# Reshaping a nanobody against MED31

MED31 is a small subunit of Mediator, the complex that helps regulate transcription by RNA polymerase II. The sequence used here came from Bilateria and may cover only part of the protein.

Target: MMAGKVLPETEEQNKIRFQVELEFVQCLANPNYIHFLAQRGYLKEQTFVNYLRYLQYWREPEYARYLKYPMCLHFLELLQHEHFRRECVSAQVSNH

Starting nanobody: QVQLQESGGGLVQAGGSLRLSCAKSGRSDRELFHGWFRQAPGKEREFVAAIMPDEPFRNYADSVKGRFTILRDKGMNTAYLQMNSLEPEDTAVYYCAALSLEDAKDGASLFWGQGTQVTVSS

Modelled complex:
Amino acid sequence: MMAGKVLPETEEQNKIRFQVELEFVQCLANPNYIHFLAQRGYLKEQTFVNYLRYLQYWREPEYARYLKYPMCLHFLELLQHEHFRRECVSAQVSNH
Amino acid sequence: QVQLQESGGGLVQAGGSLRLSCAKSGRSDRELFHGWFRQAPGKEREFVAAIMPDEPFRNYADSVKGRFTILRDKGMNTAYLQMNSLEPEDTAVYYCAALSLEDAKDGASLFWGQGTQVTVSS
């Protein structure tokens, strides 16, 4: 059955995804955005954690060359670790 | 499922202003990214502006900084692109795009609308 099946993205769709993810992954360089992710519960959701794992392709040289804010890769790496995600969640509970 | 509908395009003279709207149907609390892209005839789609769920997280392409402002209607699932000091080079179809998490799928889903034409005459 084709119902509910995600079709492969076209070349145009891949180009759009690349451009959107370039902008999104660089938001991880901003600690306030990481705070927002914790505040909204994203860091506890397995689907988002899986997405962060998928975004590690930006660490490859052919992708990393496009980053204006390469510090985002540092935070992307930290976010792969459950203890870091737990600390982010605990810190947002302590902040007002 | 998330659906996006752009509006507000039209013909404007150079130096003029337009405000584009992007209405998003679906759950806004799952949004990771909301932004605008544009495509001129014969060119690749390019990034224009993005807003994250918190006000301080706005990004702009260098070509539009100081002229365009991305806004969000608090309490409504709508983003706006205020375009001032329009130039003929801004002529394009403008597309709104979003990344959202979906409960039944790994990763983020990308959504975009059908586009709205902006034409800037000299």
């Amino acid at each position: 059955m084709m119902a509910g099946k995600v079709l492969p993205e076209t070349e145009e769709q891949n180009k759009i995804r690349f451009q959107v993810e370039l902008e999104f992954v660089q938001c991880l360089a901003n600690p306030n955005y990481i705070h927002f992710l914790a505040q909204r519960g994203y860091l506890k959701e397995q689907t988002f954690v899986n997405y962060l794992r998928y975004l590690q392709y930006w660490r490859e040289p052919e992708y990393a060359r496009y980053l204006k804010y390469p510090m985002c890769l540092h935070f992307l790496e930290l976010l792969q670790h459950e203890h870091f995600r737990r600390e982010c969640v605990s810190a947002q509970v302590s902040n007002h | 499922q998330v659906q996006l509908q752009e509006s507000g395009g039209g013909l404007v003279q150079a130096g003029g202003s337009l405000r584009l709207s992007c209405a998003k149907s679906g759950r806004s609390d799952r949004e990771l990214f909301h932004g605008w892209f544009r495509q001129a005839p014969g060119k690749e789609r390019e990034f224009v502006a993005a807003i994250m769920p918190d006000e301080p997280f706005r990004n702009y392409a260098d070509s539009v900084k100081g002229r365009f402002t991305i806004l969000r209607d608090k309490g409504m699932n709508t983003a706006y692109l205020q375009m001032n000091s329009l130039e003929p080079e801004d002529t394009a179809v403008y597309y709104c795009a979003a990344l959202s998490l979906e409960d039944a799928k790994d990763g983020a889903s990308l959504f975009w609308g059908q586009g709205t034409q902006v034409t800037v005459s000299s």

The site was mostly helical. It included an aromatic-rich surface formed by target F24, Y33, F36, Y42, F48 and Y51, with I16 and V20 alongside and charged residues such as R17, R40 and E45 among them. The nanobody met it with all three CDR loops and part of its framework. Numbering is sequential along each chain, not by an antibody scheme.

All structures and outcomes here are computed predictions, with no binding measurements behind them. Each mutant was made from the best design so far and compared with it.

## L99K and L101Y

L99K with L101Y was predicted to be severely damaging. These CDR3 leucines had rested against target V20 and F24, and Y42 and F48, respectively. The mutant could not be placed reliably on the target, so its contacts are unknown, though a charged lysine plausibly suited that greasy surface poorly.

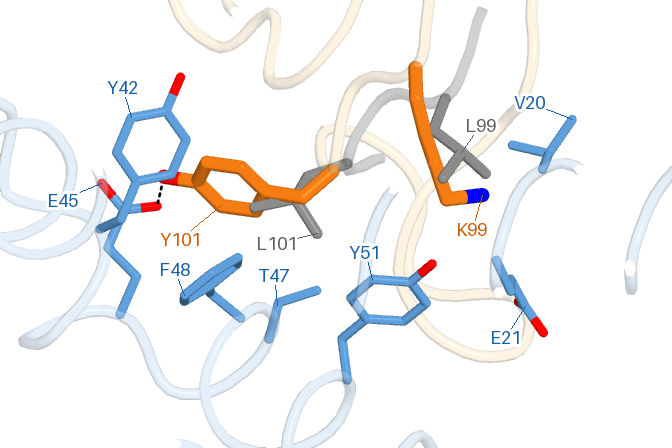
L99K and L101Y near target V20, Y42 and F48, with old side chains gray, new ones orange and target residues blue. The close-ups each come from a single predicted structure, whose polar contacts are dashed; the text counts only contacts that most of the models share.

## F33L and D103S

F33L with D103S was predicted to be tolerated, with no clear gain, and was not kept. In CDR1, leucine retained the phenylalanine's contacts with target E23 and F24 but lost V20. Binder position 103 only grazed target T47 in either form.

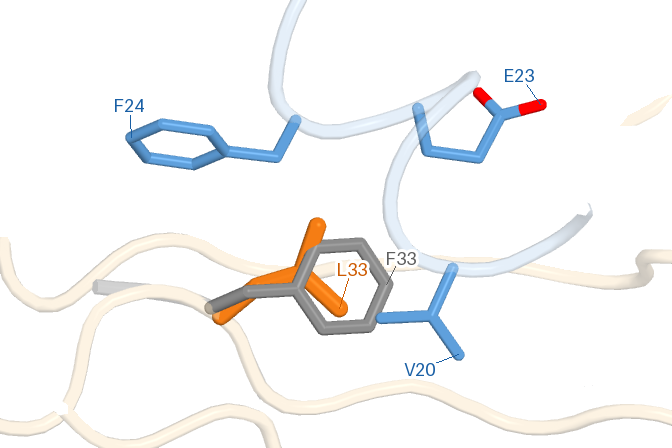
F33L beside target V20, E23 and F24.

## L32A and F33M

The L32A and F33M mutant came out behind in the prediction. Binder L32 had touched target F24, Y42, F48 and Y51, whereas alanine reached only F24 and lacked the backbone hydrogen bond to target Y33. Methionine preserved the contacts at binder position 33, making the shortened side chain at 32 the likelier cause.

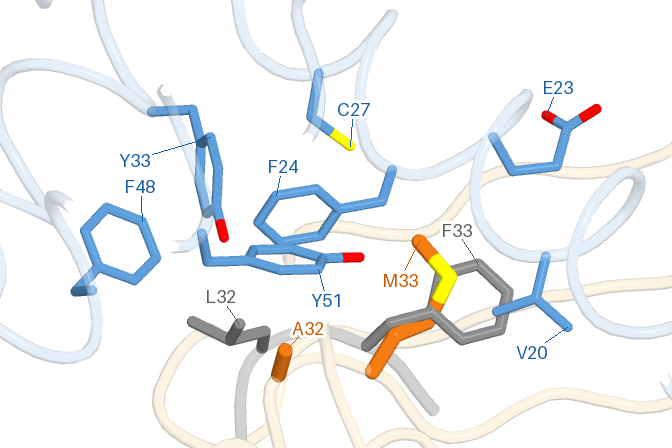
L32A and F33M among target V20, F24, F48 and Y51.

## R30W and L99W

With R30W and L99W, the modelled interface deteriorated sharply. Binder W30 lay against target G41, Y42 and E45, giving up a salt bridge to E45. Binder W99 touched target R17, V20 and E21 and hydrogen-bonded to Y51, but no longer met F24. Despite their new contacts, the two large rings may have fitted poorly.

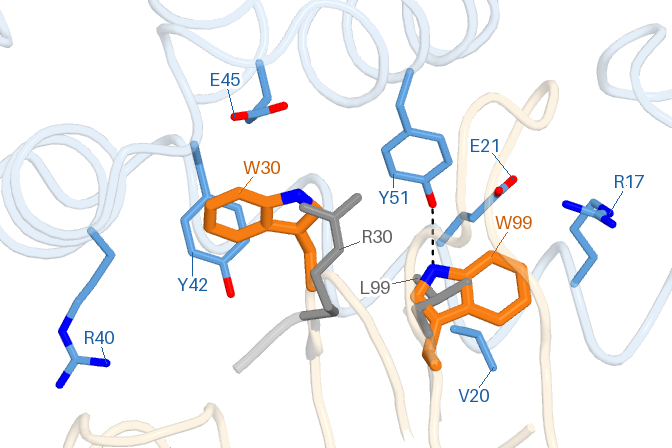
R30W and L99W with target R17, V20, Y42, E45 and Y51.

## K105R and S109L

K105R with S109L was predicted to be advantageous, and this became the best design so far. In CDR3, serine 109 had merely brushed target R17, while leucine settled against target V6. Binder R105, replacing a lysine that skimmed target T47, found no stable partner, so the new hydrophobic contact probably mattered more.

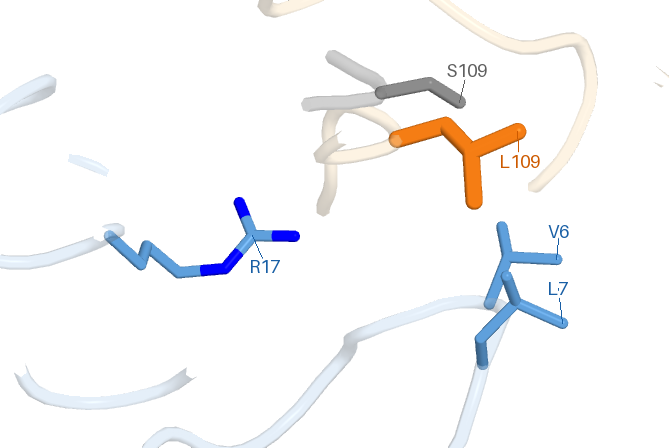
S109L near target V6, L7 and R17.

## L32I and P53A

The modelled interface improved again with L32I and P53A, and both were carried forward. Isoleucine kept the leucine's contacts with target F24, F48 and Y51. In CDR2, alanine touched target F36 and Y42, where proline had touched Y33 and F36. Backbone hydrogen bonds appeared from binder M52 to target Y33 and from binder E55 to target R40, perhaps because the loop could settle differently without proline.

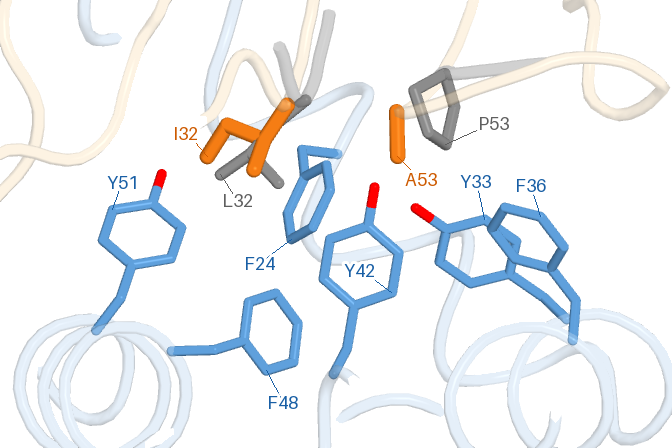
L32I and P53A among target F24, Y33, F36, Y42 and F48.

## L101R and E102L

L101R with E102L was predicted to be harmful. Arginine formed a salt bridge with target E45 and a hydrogen bond with T47, and still touched F48, but lost Y51. Binder L102 had no lasting contact, and binder I32 let go of target F48. The polar gains apparently did not repay the lost packing.

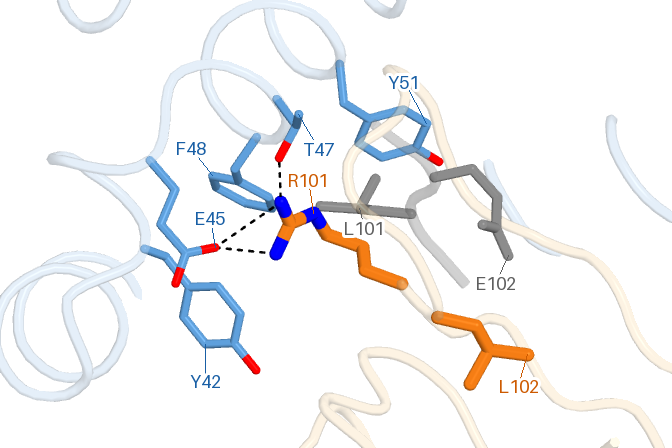
L101R and E102L near target E45, T47, F48 and Y51.

## L101S and R105S

The predicted effect of L101S with R105S was negative. Serine at binder position 101 hardly reached target T47, abandoning the leucine's contacts with F48 and Y51. Binder R105 had only skimmed target V6, so the loss at 101 seems the stronger explanation.

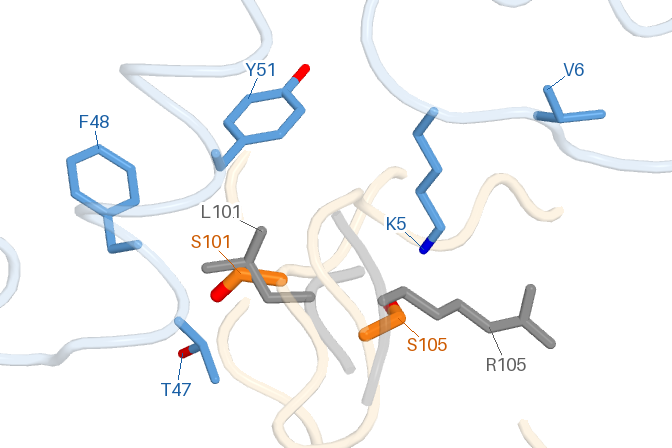
L101S and R105S with target V6, T47, F48 and Y51.

## N59T and A108L

N59T with A108L came out behind in the prediction. Binder position 59 stayed marginal, and L108 kept the alanine's contact with target Y51 and backbone hydrogen bond to R17. The losses lay elsewhere in CDR2, including its backbone bonds to target Y33 and R40, with no obvious link to either substitution.

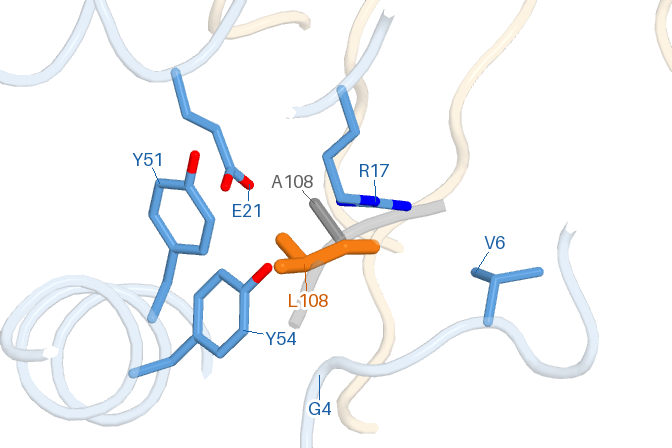
A108L near target R17, Y51 and Y54.

## F57P and G107R

The modelled interface deteriorated with F57P and G107R. In CDR2, proline touched target N30 and Y33 but lost the phenylalanine's N32 and F36 contacts. Binder R107 reached much further than glycine, meeting target V6 and Y54 and pairing with E9, yet it sat near the similarly charged R17. Either the lost ring or that repulsion could have hurt.

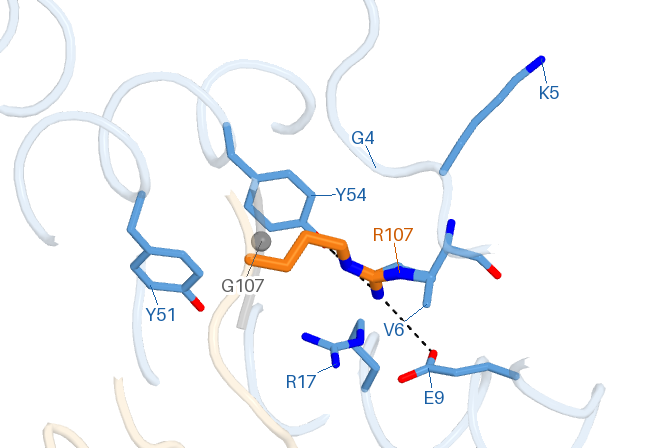
G107R among target V6, E9, R17 and Y54.

## R30F and D54G

R30F with D54G was predicted to be damaging. Phenylalanine added a contact with target F48, but two salt bridges disappeared: binder R30 to target E45, and binder D54 to target R40. Glycine also left target F36 nearly untouched. The cost could not be assigned to one substitution.

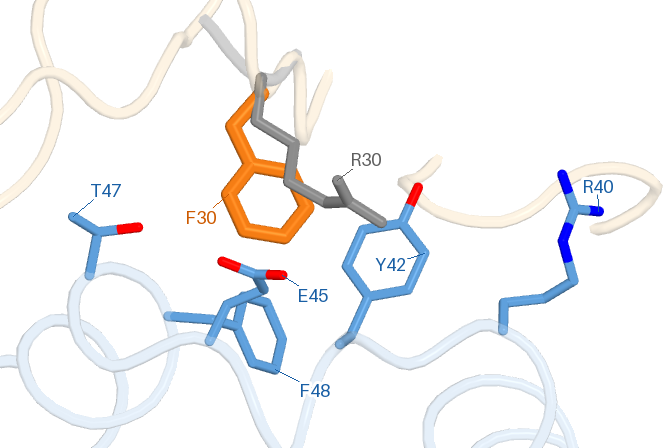
R30F beside target Y42, E45 and F48.

## F33V and F57M

The F33V and F57M mutant fell behind in the prediction. Binder V33 kept target V20 and added F24. Binder M57 touched target C27, N30 and Y33 but lost N32 and F36, while binder I32 came away from target F24 and F48. Flexible methionine may have been a poor replacement for a flat ring.

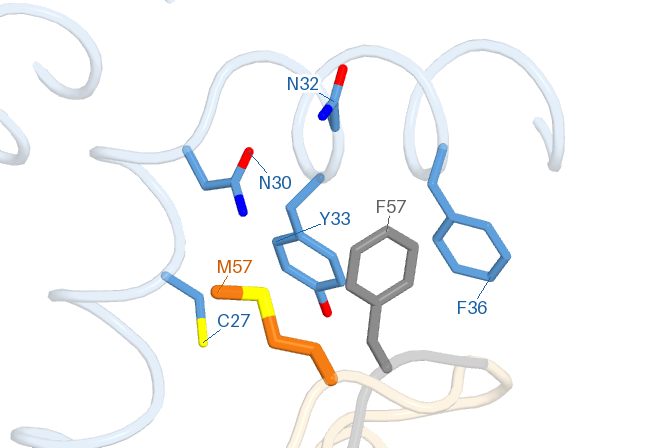
F57M near target C27, N30, Y33 and F36.

## A53I and A108L

The predicted effect of A53I with A108L was negative. Both larger side chains kept the alanines' partners: target F36 and Y42 for binder position 53, and target R17 and Y51 for 108. The CDR2 backbone bonds to target Y33 and R40 vanished, suggesting that extra bulk disturbed the fit.

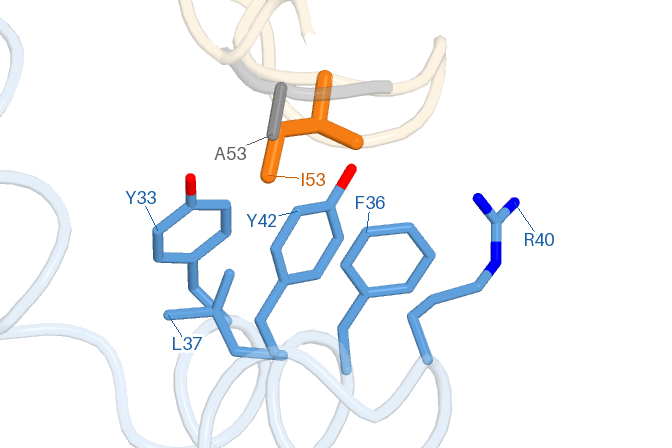
A53I beside target Y33, F36 and Y42.

## R30I and A108G

R30I with A108G came out ahead in the prediction and became the best design so far. Isoleucine stayed against target Y42 and E45 without the salt bridge. Glycine lost target Y51 but kept the backbone bond to R17. Binder L99 now reached target Y51, binder D106 met Y54, and binder M52 gained F24. Removing a methyl group may have let CDR3 sit closer, though neither substitution was tested alone.

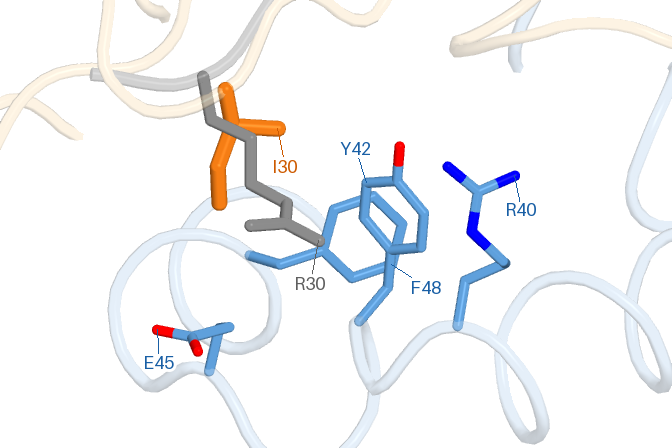
R30I near target Y42, E45 and F48.

## F57G and D106S

F57G with D106S was predicted to be very harmful. Glycine gave up target N32 and F36 and scarcely reached Y33, while serine lost target Y54. The nanobody shifted on the target, probably because two separate loops had lost support.

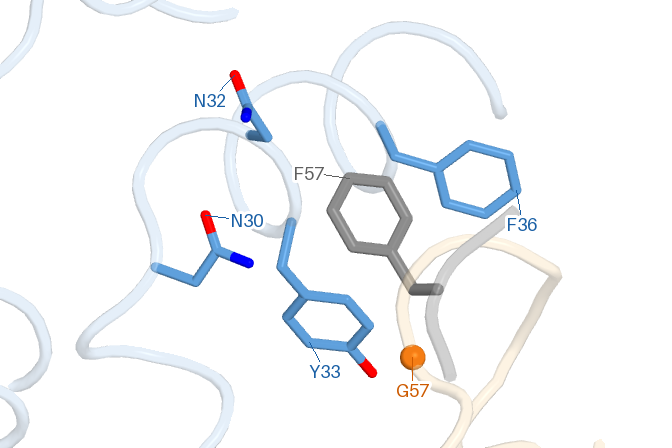
F57G with target N32, Y33 and F36.

## F57L and L101V

With F57L and L101V, the modelled interface deteriorated. Binder L57 retained only target Y33, and the shorter V101 kept target T47 and Y51 but missed F48. Both stayed hydrophobic, so reach and shape seemed to matter too.

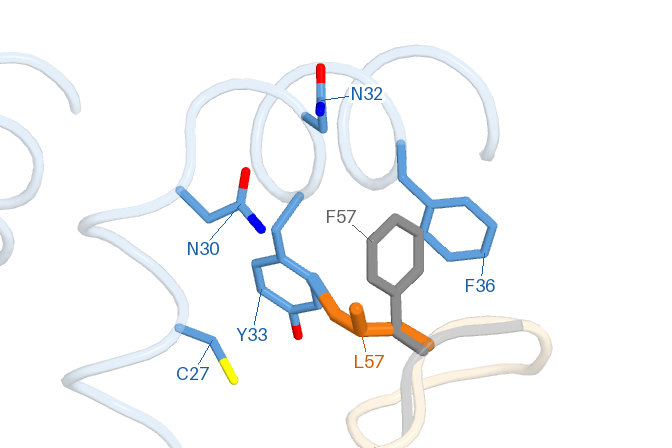
F57L near target N32, Y33 and F36.

## F57I and L99I

F57I with L99I came out far behind in the prediction. Binder I57 held only target Y33, and I99 kept target V20 but lost Y51. Binder A53 also left target F36. Isoleucine branches closer to the backbone than leucine, which may have spoiled the fit at 99.

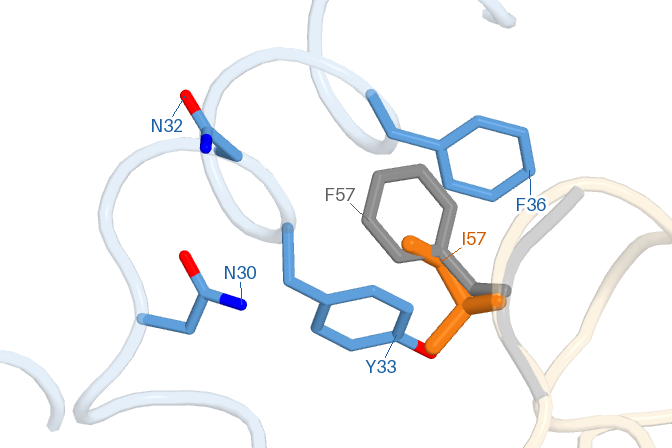
F57I beside target N32, Y33 and F36.

## What the predictions favor

The best design overall carried R30I, L32I, P53A, K105R, A108G and S109L. It came out far ahead of the start in the prediction, with a confidently modelled interface.

Final nanobody: QVQLQESGGGLVQAGGSLRLSCAKSGRSDIEIFHGWFRQAPGKEREFVAAIMADEPFRNYADSVKGRFTILRDKGMNTAYLQMNSLEPEDTAVYYCAALSLEDARDGGLLFWGQGTQVTVSS

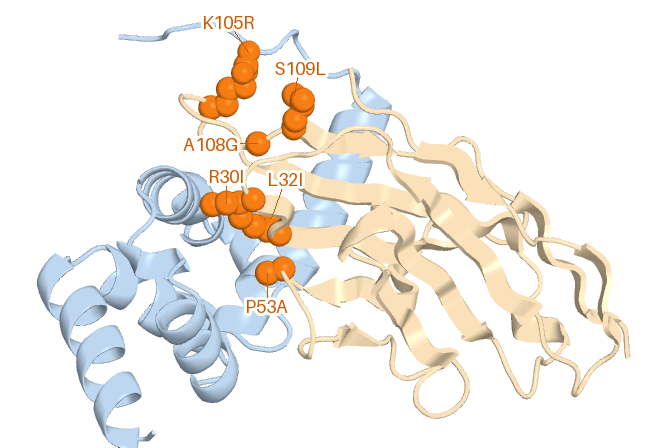
The final complex, with the target pale blue, the binder pale orange and the side chains changed from the start as orange spheres.

Because substitutions came in pairs, lessons about single positions are inferences. The predictions favored well-fitted hydrophobic side chains: isoleucine at binder position 32 against target F24, F48 and Y51, phenylalanine at 57 against N32, Y33 and F36, leucine at 99 against V20 and Y51, and leucine at 101 against T47, F48 and Y51. Every mutant that replaced binder F57, L99 or L101 fell behind.

Around that core, the favored design had binder I30 against target Y42, M52 against F24 and Y33, and L109 against V6. Small residues at binder positions 53 and 108 accompanied backbone hydrogen bonds to target Y33 and R17. Binder D54 and framework R45 formed salt bridges with target R40 and E12, while framework F37 and W112 covered target V20 and I16.

The predictions argued against adding bulk at binder positions 53 and 108, trimming 32 to alanine, or trading close packing on the target's aromatic rings for new polar contacts.